# Designing a nanobody against a DUF86 protein

The target is a DUF86 domain-containing protein from the Bacteroidota/Chlorobiota group.

Target sequence: MGKTVRFFLEHMLDQTGYLIEASRGMTKADFLADRTLRLAFERSLEIIGEAVAKIDDDFKAAHPDIPWRKMRGMRNVVAHVYWEVDHDILWHVVQHDVPVLHEQLKAVLASL

Starting nanobody: EVQLVESGGGLVQAGGSLRLSCVASGIEIDDGIVAWYRQPPGNERDWVATILRGFIKYADSVKGRFTVSRDNAKNTLYLQMNSLEPEDTATYYCWDVLGNIWGQGTLVTVSS

Co-folded model of the target and the binder:
């Protein structure tokens, strides 16, 4: 028996919540200096993208206001950052995209 | 669904200039992460520049010579290339990072 859409959405919500809390009050300089935290952030974005891949297309079509493409693409951000040795993009995504995605996930879960 | 179409490539003499365009459909350029890459003949793709909202970063090899801009009304990303050198000869691609969509590329040849 497979996992439910709720399971994957809750997993994604957990990851976005972690990213928000772990970066709270942090400066960009603190982030750039902490390799362990950067790796944790990279892994969290990968998990989000992997979870989206497990959600069926019918569910995604029923929720067109959710940026499924952006969430799925979180792992591409990691690949781009890793090869270019440029963590400014990772920082920007965590600061500007993740909080919006977190609220969108809460709303979808509440509608189930 | 998402498409990126590059244009503006051609043959130019060293020291010359070209402006490349990347026209997007299926996404809004100002809401994503878009990058310019280039592939010299017989070599791997090299990163050129990335734009994320108002954040722009350039590879050291092109900094000061290349400029990224965009026209949101036309959903188009531009790469202005000045002071071109034979080493800039390559097929230039735009890449939608979040969707992992590449354009078909536009060939730039810089003659000595």
């Amino acid at each position: 028996m497979g996992k439910t859409v709720r399971f994957f959405l809750e997993h994604m919500l957990d990851q976005t919540g972690y990213l928000i809390e772990a970066s709270r009050g942090m400066t960009k300089a603190d982030f750039l200096a902490d390799r362990t935290l950067r790796l944790a952030f990279e892994r969290s974005l990968e998990i989000i993208g992997e979870a989206v891949a497990k959600i069926d297309d019918d569910f995604k079509a029923a929720h067109p206001d959710i940026p499924w493409r952006k969430m799925r693409g979180m792992r591409n951000v990691v690949a781009h950052v890793y090869w270019e040795v440029d963590h400014d993009i990772l920082w920007h995504v965590v600061q500007h995209d993740v909080p919006v995605l977190h609220e969108q996930l809460k709303a979808v879960l509440a509608s189930l | 669904e998402v498409q990126l179409v590059e244009s503006g490539g051609g043959l130019v003499q060293a020291g010359g200039s070209l402006r490349l365009s990347c026209v997007a459909s299926g996404i809004e350029i100002d809401d994503g992460i878009v990058a310019w890459y280039r592939q010299p003949p017989g070599n791997e793709r090299d990163w050129v520049a990335t734009i994320l909202r108002g954040f722009i970063k350039y590879a050291d090899s092109v900094k000061g010579r290349f400029t990224v801009s965009r026209d949101n009304a036309k959903n188009t990303l531009y790469l202005q290339m000045n002071s071109l050198e034979p080493e800039d000869t390559a097929t230039y691609y735009c890449w939608d990072v979040l969707g992992n969509i590449w354009g078909q590329g536009t060939l730039v040849t810089v003659s000595s």

The target's largely helical site includes basic Arg69 and Lys70, a nonpolar patch around Gly73, Val77 and Ile89, a loop bearing Tyr82, and acidic Asp88 and Asp97. Numbering is sequential along each chain and follows no antibody scheme. Every structure and binding outcome here is computed, not measured. Each design modifies the best one so far, called the parent sequence.

## Design 1: D31Q, T50K, D96Y

Binder Asp31 and Asp96 form salt bridges with target Lys70 and Arg69, while binder Thr50 hydrogen-bonds to target His80. What happens when all three change?

Prediction: Affinity is predicted to decrease sharply, and no reliable bound arrangement emerges. Removing acids and adding a lysine probably suits this basic region poorly.

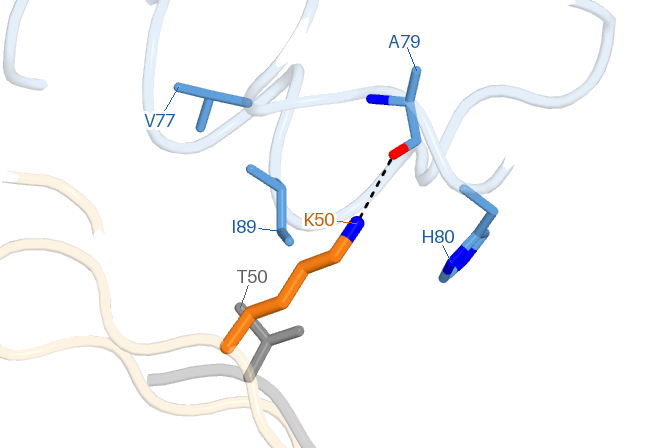
T50K near target His80 and Ile89, with the old side chain gray, the new one orange and target residues blue. Only one of the repeated predictions is pictured each time, with dashes for its possible hydrogen bonds; a bond that most other predictions lack is treated as absent in the text.

## Design 2: I56L, L98W

In the binder, Ile56 has no lasting contact, while CDR3 Leu98 rests against target Lys70 and Gly73. How do leucine and tryptophan fare in their places?

Prediction: The pair is predicted to be helpful and enters the parent sequence. Trp98 additionally reaches target Met74, Val77, Val93 and Asp97. Its broad ring plausibly covers more helix surface, although neither change is tested alone.

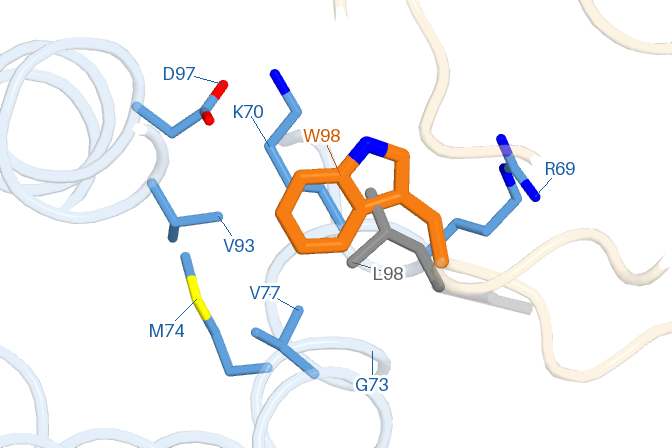
L98W among target Lys70, Gly73, Met74 and Val77.

## Design 3: W98F

Binder Trp98 spans the target from Lys70 to Val93. What does a smaller ring do?

Prediction: The change is predicted to be harmless, and the parent sequence stays. Phe98 keeps target Lys70, Gly73 and Val77 and adds a backbone hydrogen bond to Asn76, suggesting that either ring covers the essential surface.

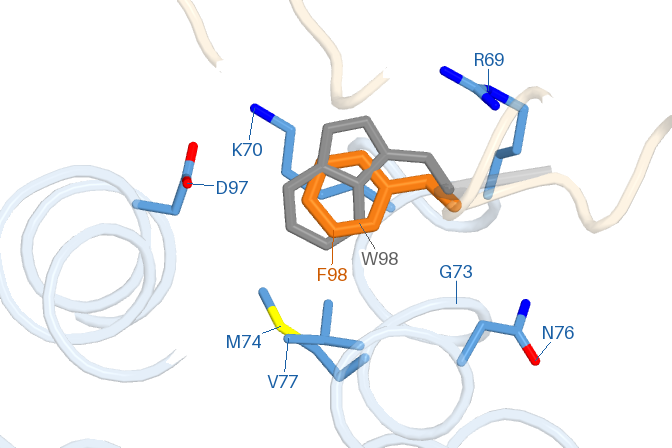
W98F beside target Lys70, Gly73, Asn76 and Val77.

## Design 4: T50M, G99V

Binder Thr50 contacts target His80 and Ile89, and binder Gly99 grazes target Arg69 and Asn76. What follows from adding nonpolar bulk?

Prediction: A weaker binder is expected. Met50 keeps target Ile89 but loses the His80 hydrogen bond. Val99 meets target Arg69, whose salt bridge to binder Asp96 disappears. The new packing may not repay these polar losses.

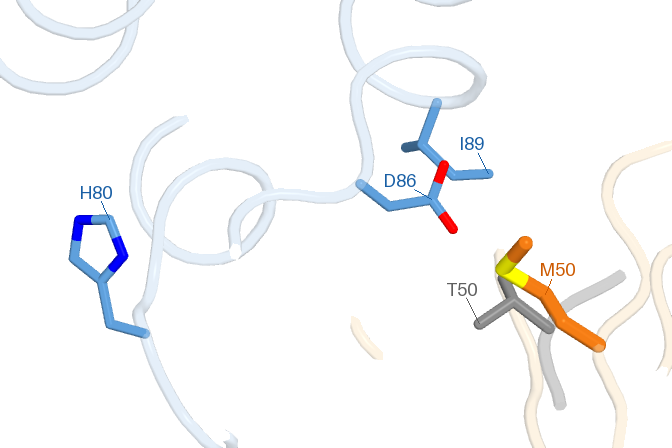
T50M near target His80, Asp86 and Ile89.

## Design 5: I27F, D96S

Target Arg69 lies against binder Ile27 and pairs with binder Asp96. How do phenylalanine and serine compare?

Prediction: They are computed to be strongly unfavorable, leaving no dependable model of the complex. As in design 1, losing Asp96 is a plausible but unisolated cause.

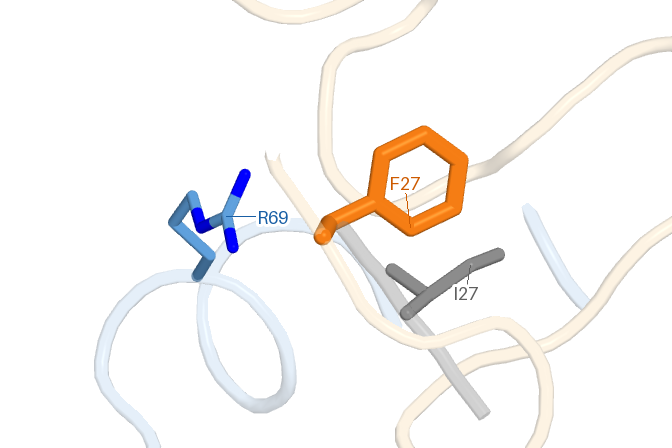
I27F beside target Arg69.

## Design 6: W95Q, W98F, G99E

In the binder's CDR3, Trp95 touches target His80, Trp98 covers the target's Gly73 region, and Gly99 brushes target Arg69. What does replacing them do?

Prediction: Predicted affinity decreases. Phe98 stays on the helix and Glu99 meets target Arg69, but Gln95 has no stable partner. Since W98F alone is tolerated, suspicion falls on the other changes.

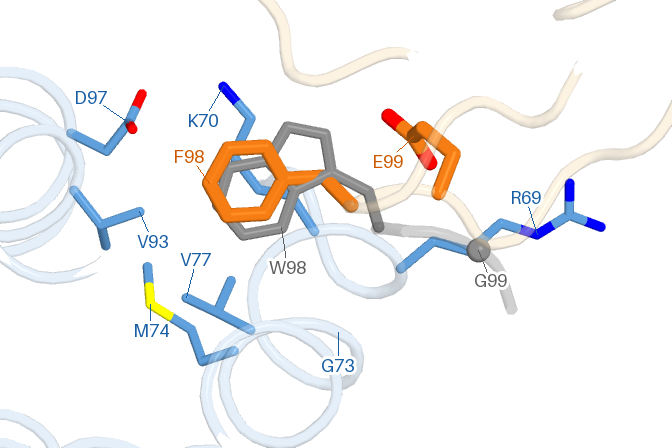
W98F and G99E near target Arg69, Lys70, Gly73 and Val77.

## Design 7: I33M

Binder Ile33, in CDR1, only skims target Val77, Ile89 and Val93. How does methionine compare?

Prediction: A stronger binder is expected, and Met33 is carried forward. It settles against target Val77, His80 and Ile89, probably because its longer, flexible chain reaches surface that branched isoleucine cannot.

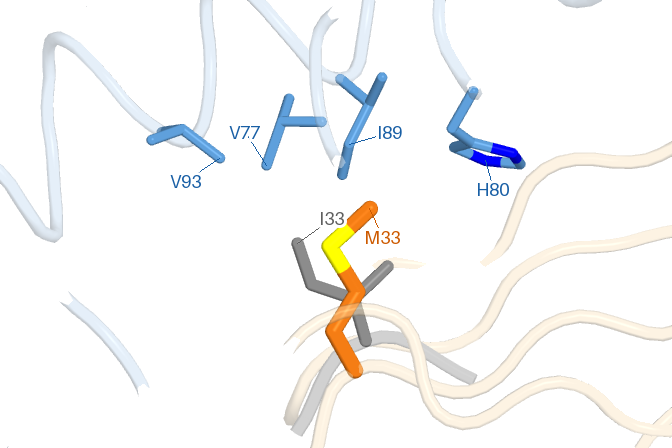
I33M among target Val77, His80, Ile89 and Val93.

## Design 8: I27E, R53F

Binder Ile27 touches target Arg69. Binder Arg53 pairs with target Asp97 but sits near the target's like-charged Lys70. What is the effect of changing both?

Prediction: The pair is predicted to be very harmful. Glu27 finds no steady partner, and Phe53 merely grazes target His92. Losing the salt bridge may outweigh any relief from repulsion.

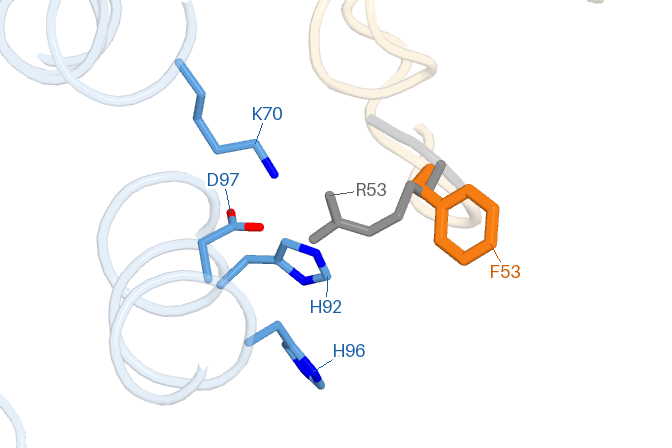
R53F near target Lys70, His92 and Asp97.

## Design 9: A35I, F55Y, V97P

In the binder, Ala35 brushes target His80, Phe55 lies on target Asp88, Ile89 and His92, and Val97 contacts target Asn76 and Val77. How do these changes fare?

Prediction: Predicted affinity decreases greatly. Ile35 makes no lasting contact, Tyr55 loses target His92, and Pro97 keeps a backbone hydrogen bond to target Asn76 with less packing. These modest differences do not explain so large a drop.

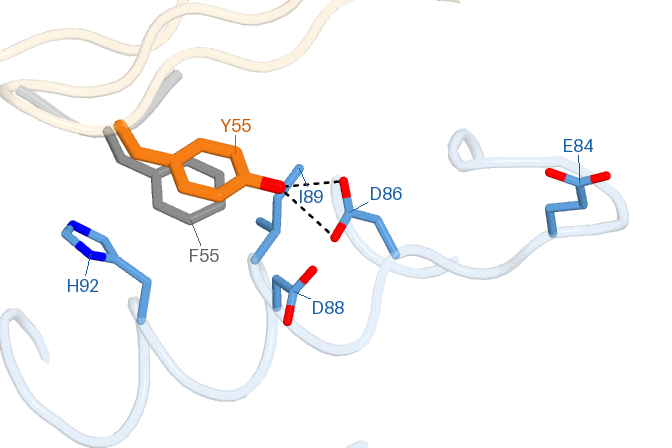
F55Y beside target Asp88, Ile89 and His92.

## Design 10: F55V, W98E

Binder Phe55 and Trp98 cover the target helices around Ile89 and Gly73, respectively. What happens with valine and glutamate there?

Prediction: A much weaker binder is expected. Val55 has no stable contact and Glu98 retains only target Val77, so lost nonpolar packing is the likely cost.

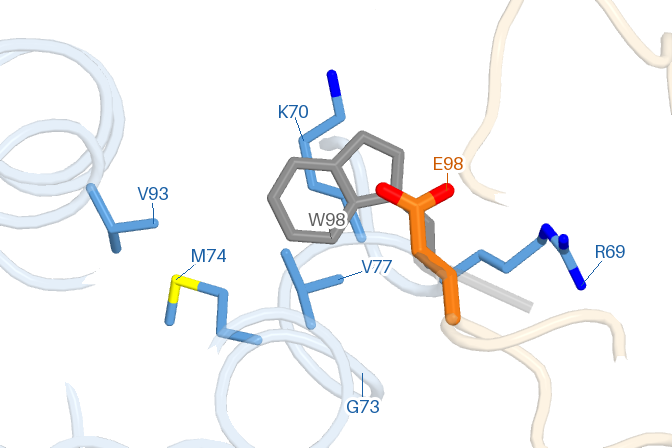
W98E near target Lys70, Gly73, Met74 and Val77.

## Design 11: A35D, G99D

Binder Ala35 and Gly99 lightly touch target His80 and Arg69, respectively. What do two aspartates do?

Prediction: They are computed to be highly unfavorable, although Asp35 hydrogen-bonds to target His80 and Asp99 pairs with target Arg69. Binder Tyr37 loses target His80, and binder Trp98 loses target Met74. Burying charges or stiffening the loop may cost more than the new bonds return.

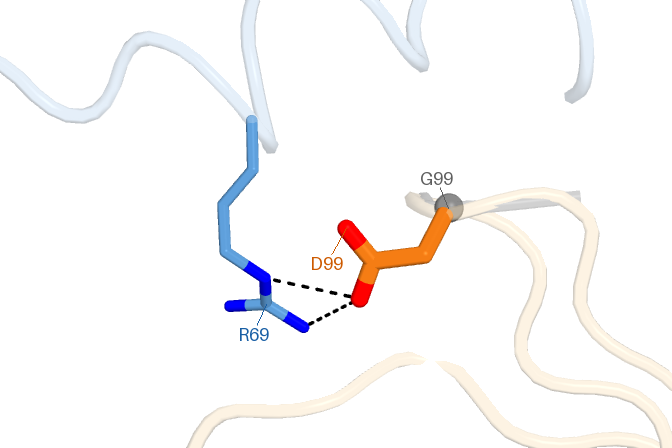
G99D beside target Arg69.

## Design 12: K57Y

Binder Lys57, in CDR2, forms salt bridges with target Asp86 and Asp88. How does tyrosine compare?

Prediction: The change is predicted to be harmful. The bridges go, and Tyr57 takes over target Asp88 and Ile89 from binder Phe55, suggesting that the rings compete for one surface.

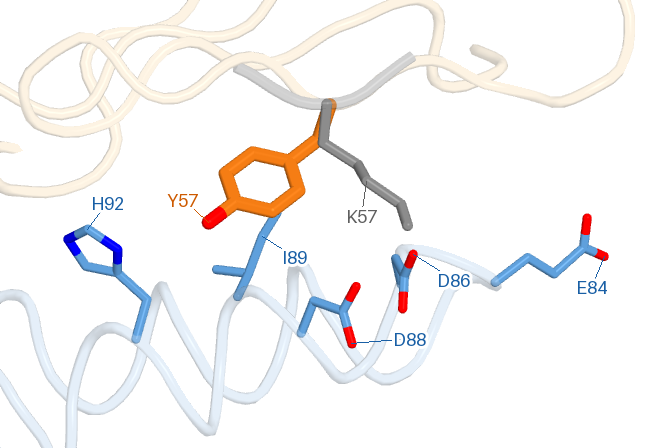
K57Y near target Asp86, Asp88 and Ile89.

## Design 13: F55Y, D96A, G99N

Binder Phe55 rests on the target's Asp88 region, while binder Asp96 pairs with target Arg69, which binder Gly99 skims. What does this combination do?

Prediction: Predicted affinity decreases steeply. Tyr55 gains a hydrogen bond to target Asp88, but Ala96 loses target Arg69 and Asn99 hardly reaches it. The missing salt bridge is again a likely contributor.

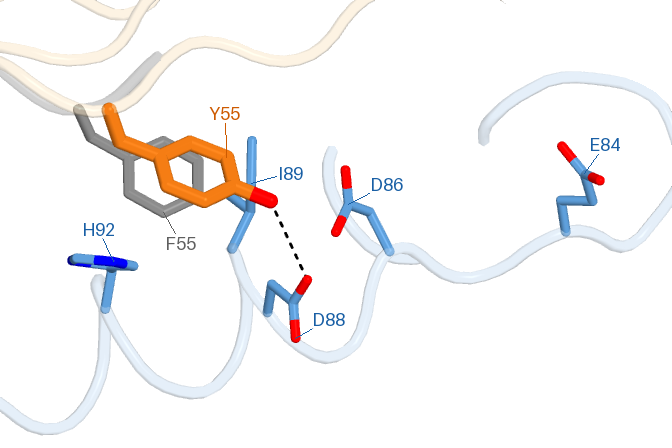
F55Y among target Asp86, Asp88, Ile89 and His92.

## Design 14: F55L, K57Y, V97A

Binder Phe55 and Lys57 both contact target Asp88, and binder Val97 lies against target Asn76 and Val77. What happens when they change together?

Prediction: The combination is computed to be favorable and becomes the parent sequence. Leu55 touches only target His92, while Tyr57 covers target Val85, Asp88 and Ile89 and hydrogen-bonds to Asp88. Ala97 keeps its backbone bond to target Asn76, and binder framework residues Trp47 and Asp60 gain target Tyr82. Given design 12, the smaller Leu55 may make room for tyrosine, though V97A could also contribute.

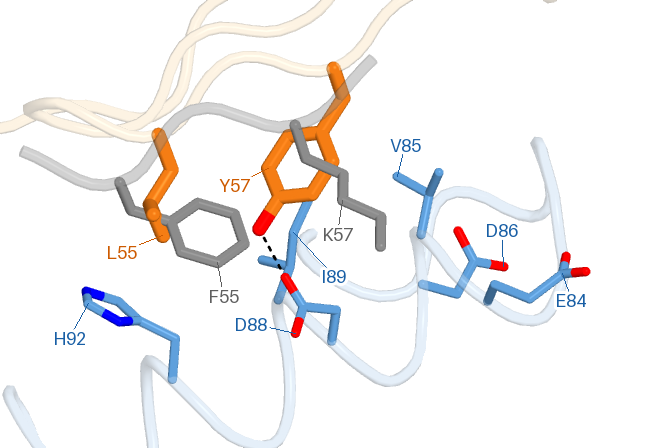
K57Y and F55L near target Val85, Asp88, Ile89 and His92.

## Design 15: I27E, G32A

In the binder's CDR1, Ile27 leans on target Arg69 and Gly32 has no regular contact. How do glutamate and alanine fare?

Prediction: Predicted affinity increases, and both changes are kept. Target Arg69 gains a salt bridge with Glu27, a backbone hydrogen bond with binder Glu28 and a light touch from Ala32. Glu27 makes no such bridge in design 8, so its role probably depends on its surroundings.

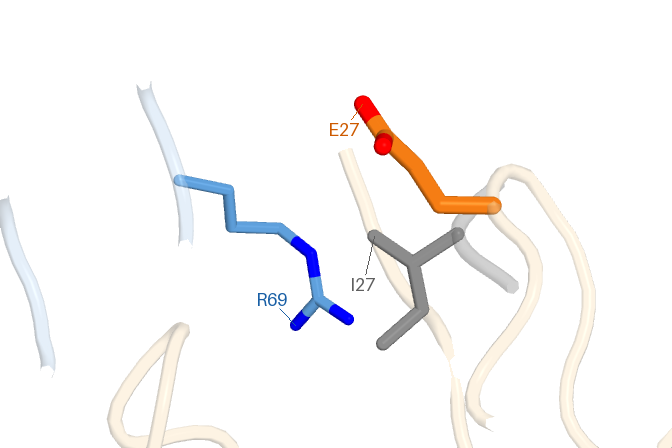
I27E beside target Arg69.

## Design 16: M33L, A97T

Binder Met33 contacts target Val77 and Ile89, and binder Ala97 has a backbone bond to target Asn76. What do branched replacements do?

Prediction: They are computed to be unfavorable. Those contacts persist and Thr97 adds packing against target Asn76, but binder Asp60 loses target Tyr82. The binder may shift slightly, as the local contacts offer no explanation.

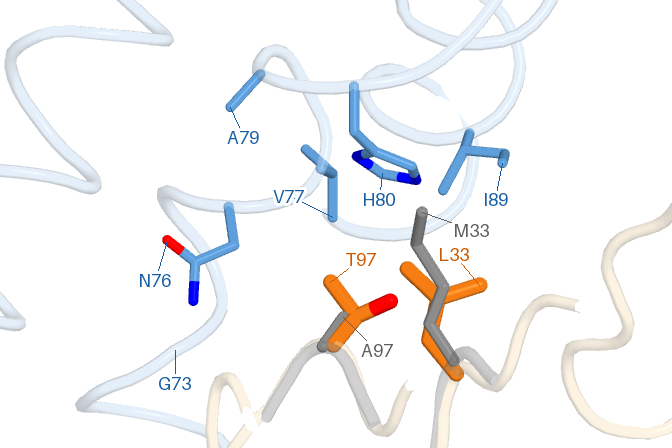
M33L and A97T near target Asn76, Val77 and Ile89.

## What this target wants

Design 15 is the best overall and is expected to be a far stronger binder than the start. It carries I27E, G32A, I33M, F55L, I56L, K57Y, V97A and L98W.

Final nanobody: EVQLVESGGGLVQAGGSLRLSCVASGEEIDDAMVAWYRQPPGNERDWVATILRGLLYYADSVKGRFTVSRDNAKNTLYLQMNSLEPEDTATYYCWDAWGNIWGQGTLVTVSS

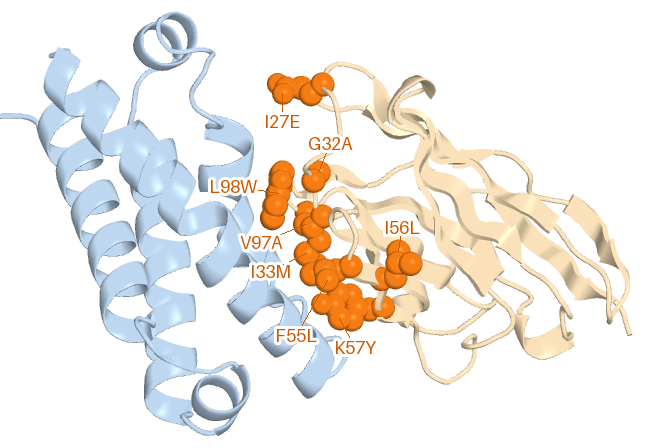
The final complex, with the target pale blue, the binder pale orange and side chains that differ from the start as orange spheres.

The predictions favor complementary charges around a nonpolar center. Binder acids at 27, 31 and 96 meet target Arg69 and Lys70, and binder Arg53 meets target Asp97. For packing, they favor a binder with an aromatic ring at 98, flexible methionine at 33, and tyrosine at 57 when accompanied by smaller Leu55 and Ala97.

They argue against removing binder Asp96 or Arg53, putting an acid at 98, or enlarging Ala35 or Gly99, although each warning rests on combined changes. A new hydrogen bond or salt bridge does not ensure higher predicted affinity, particularly when existing contacts are lost.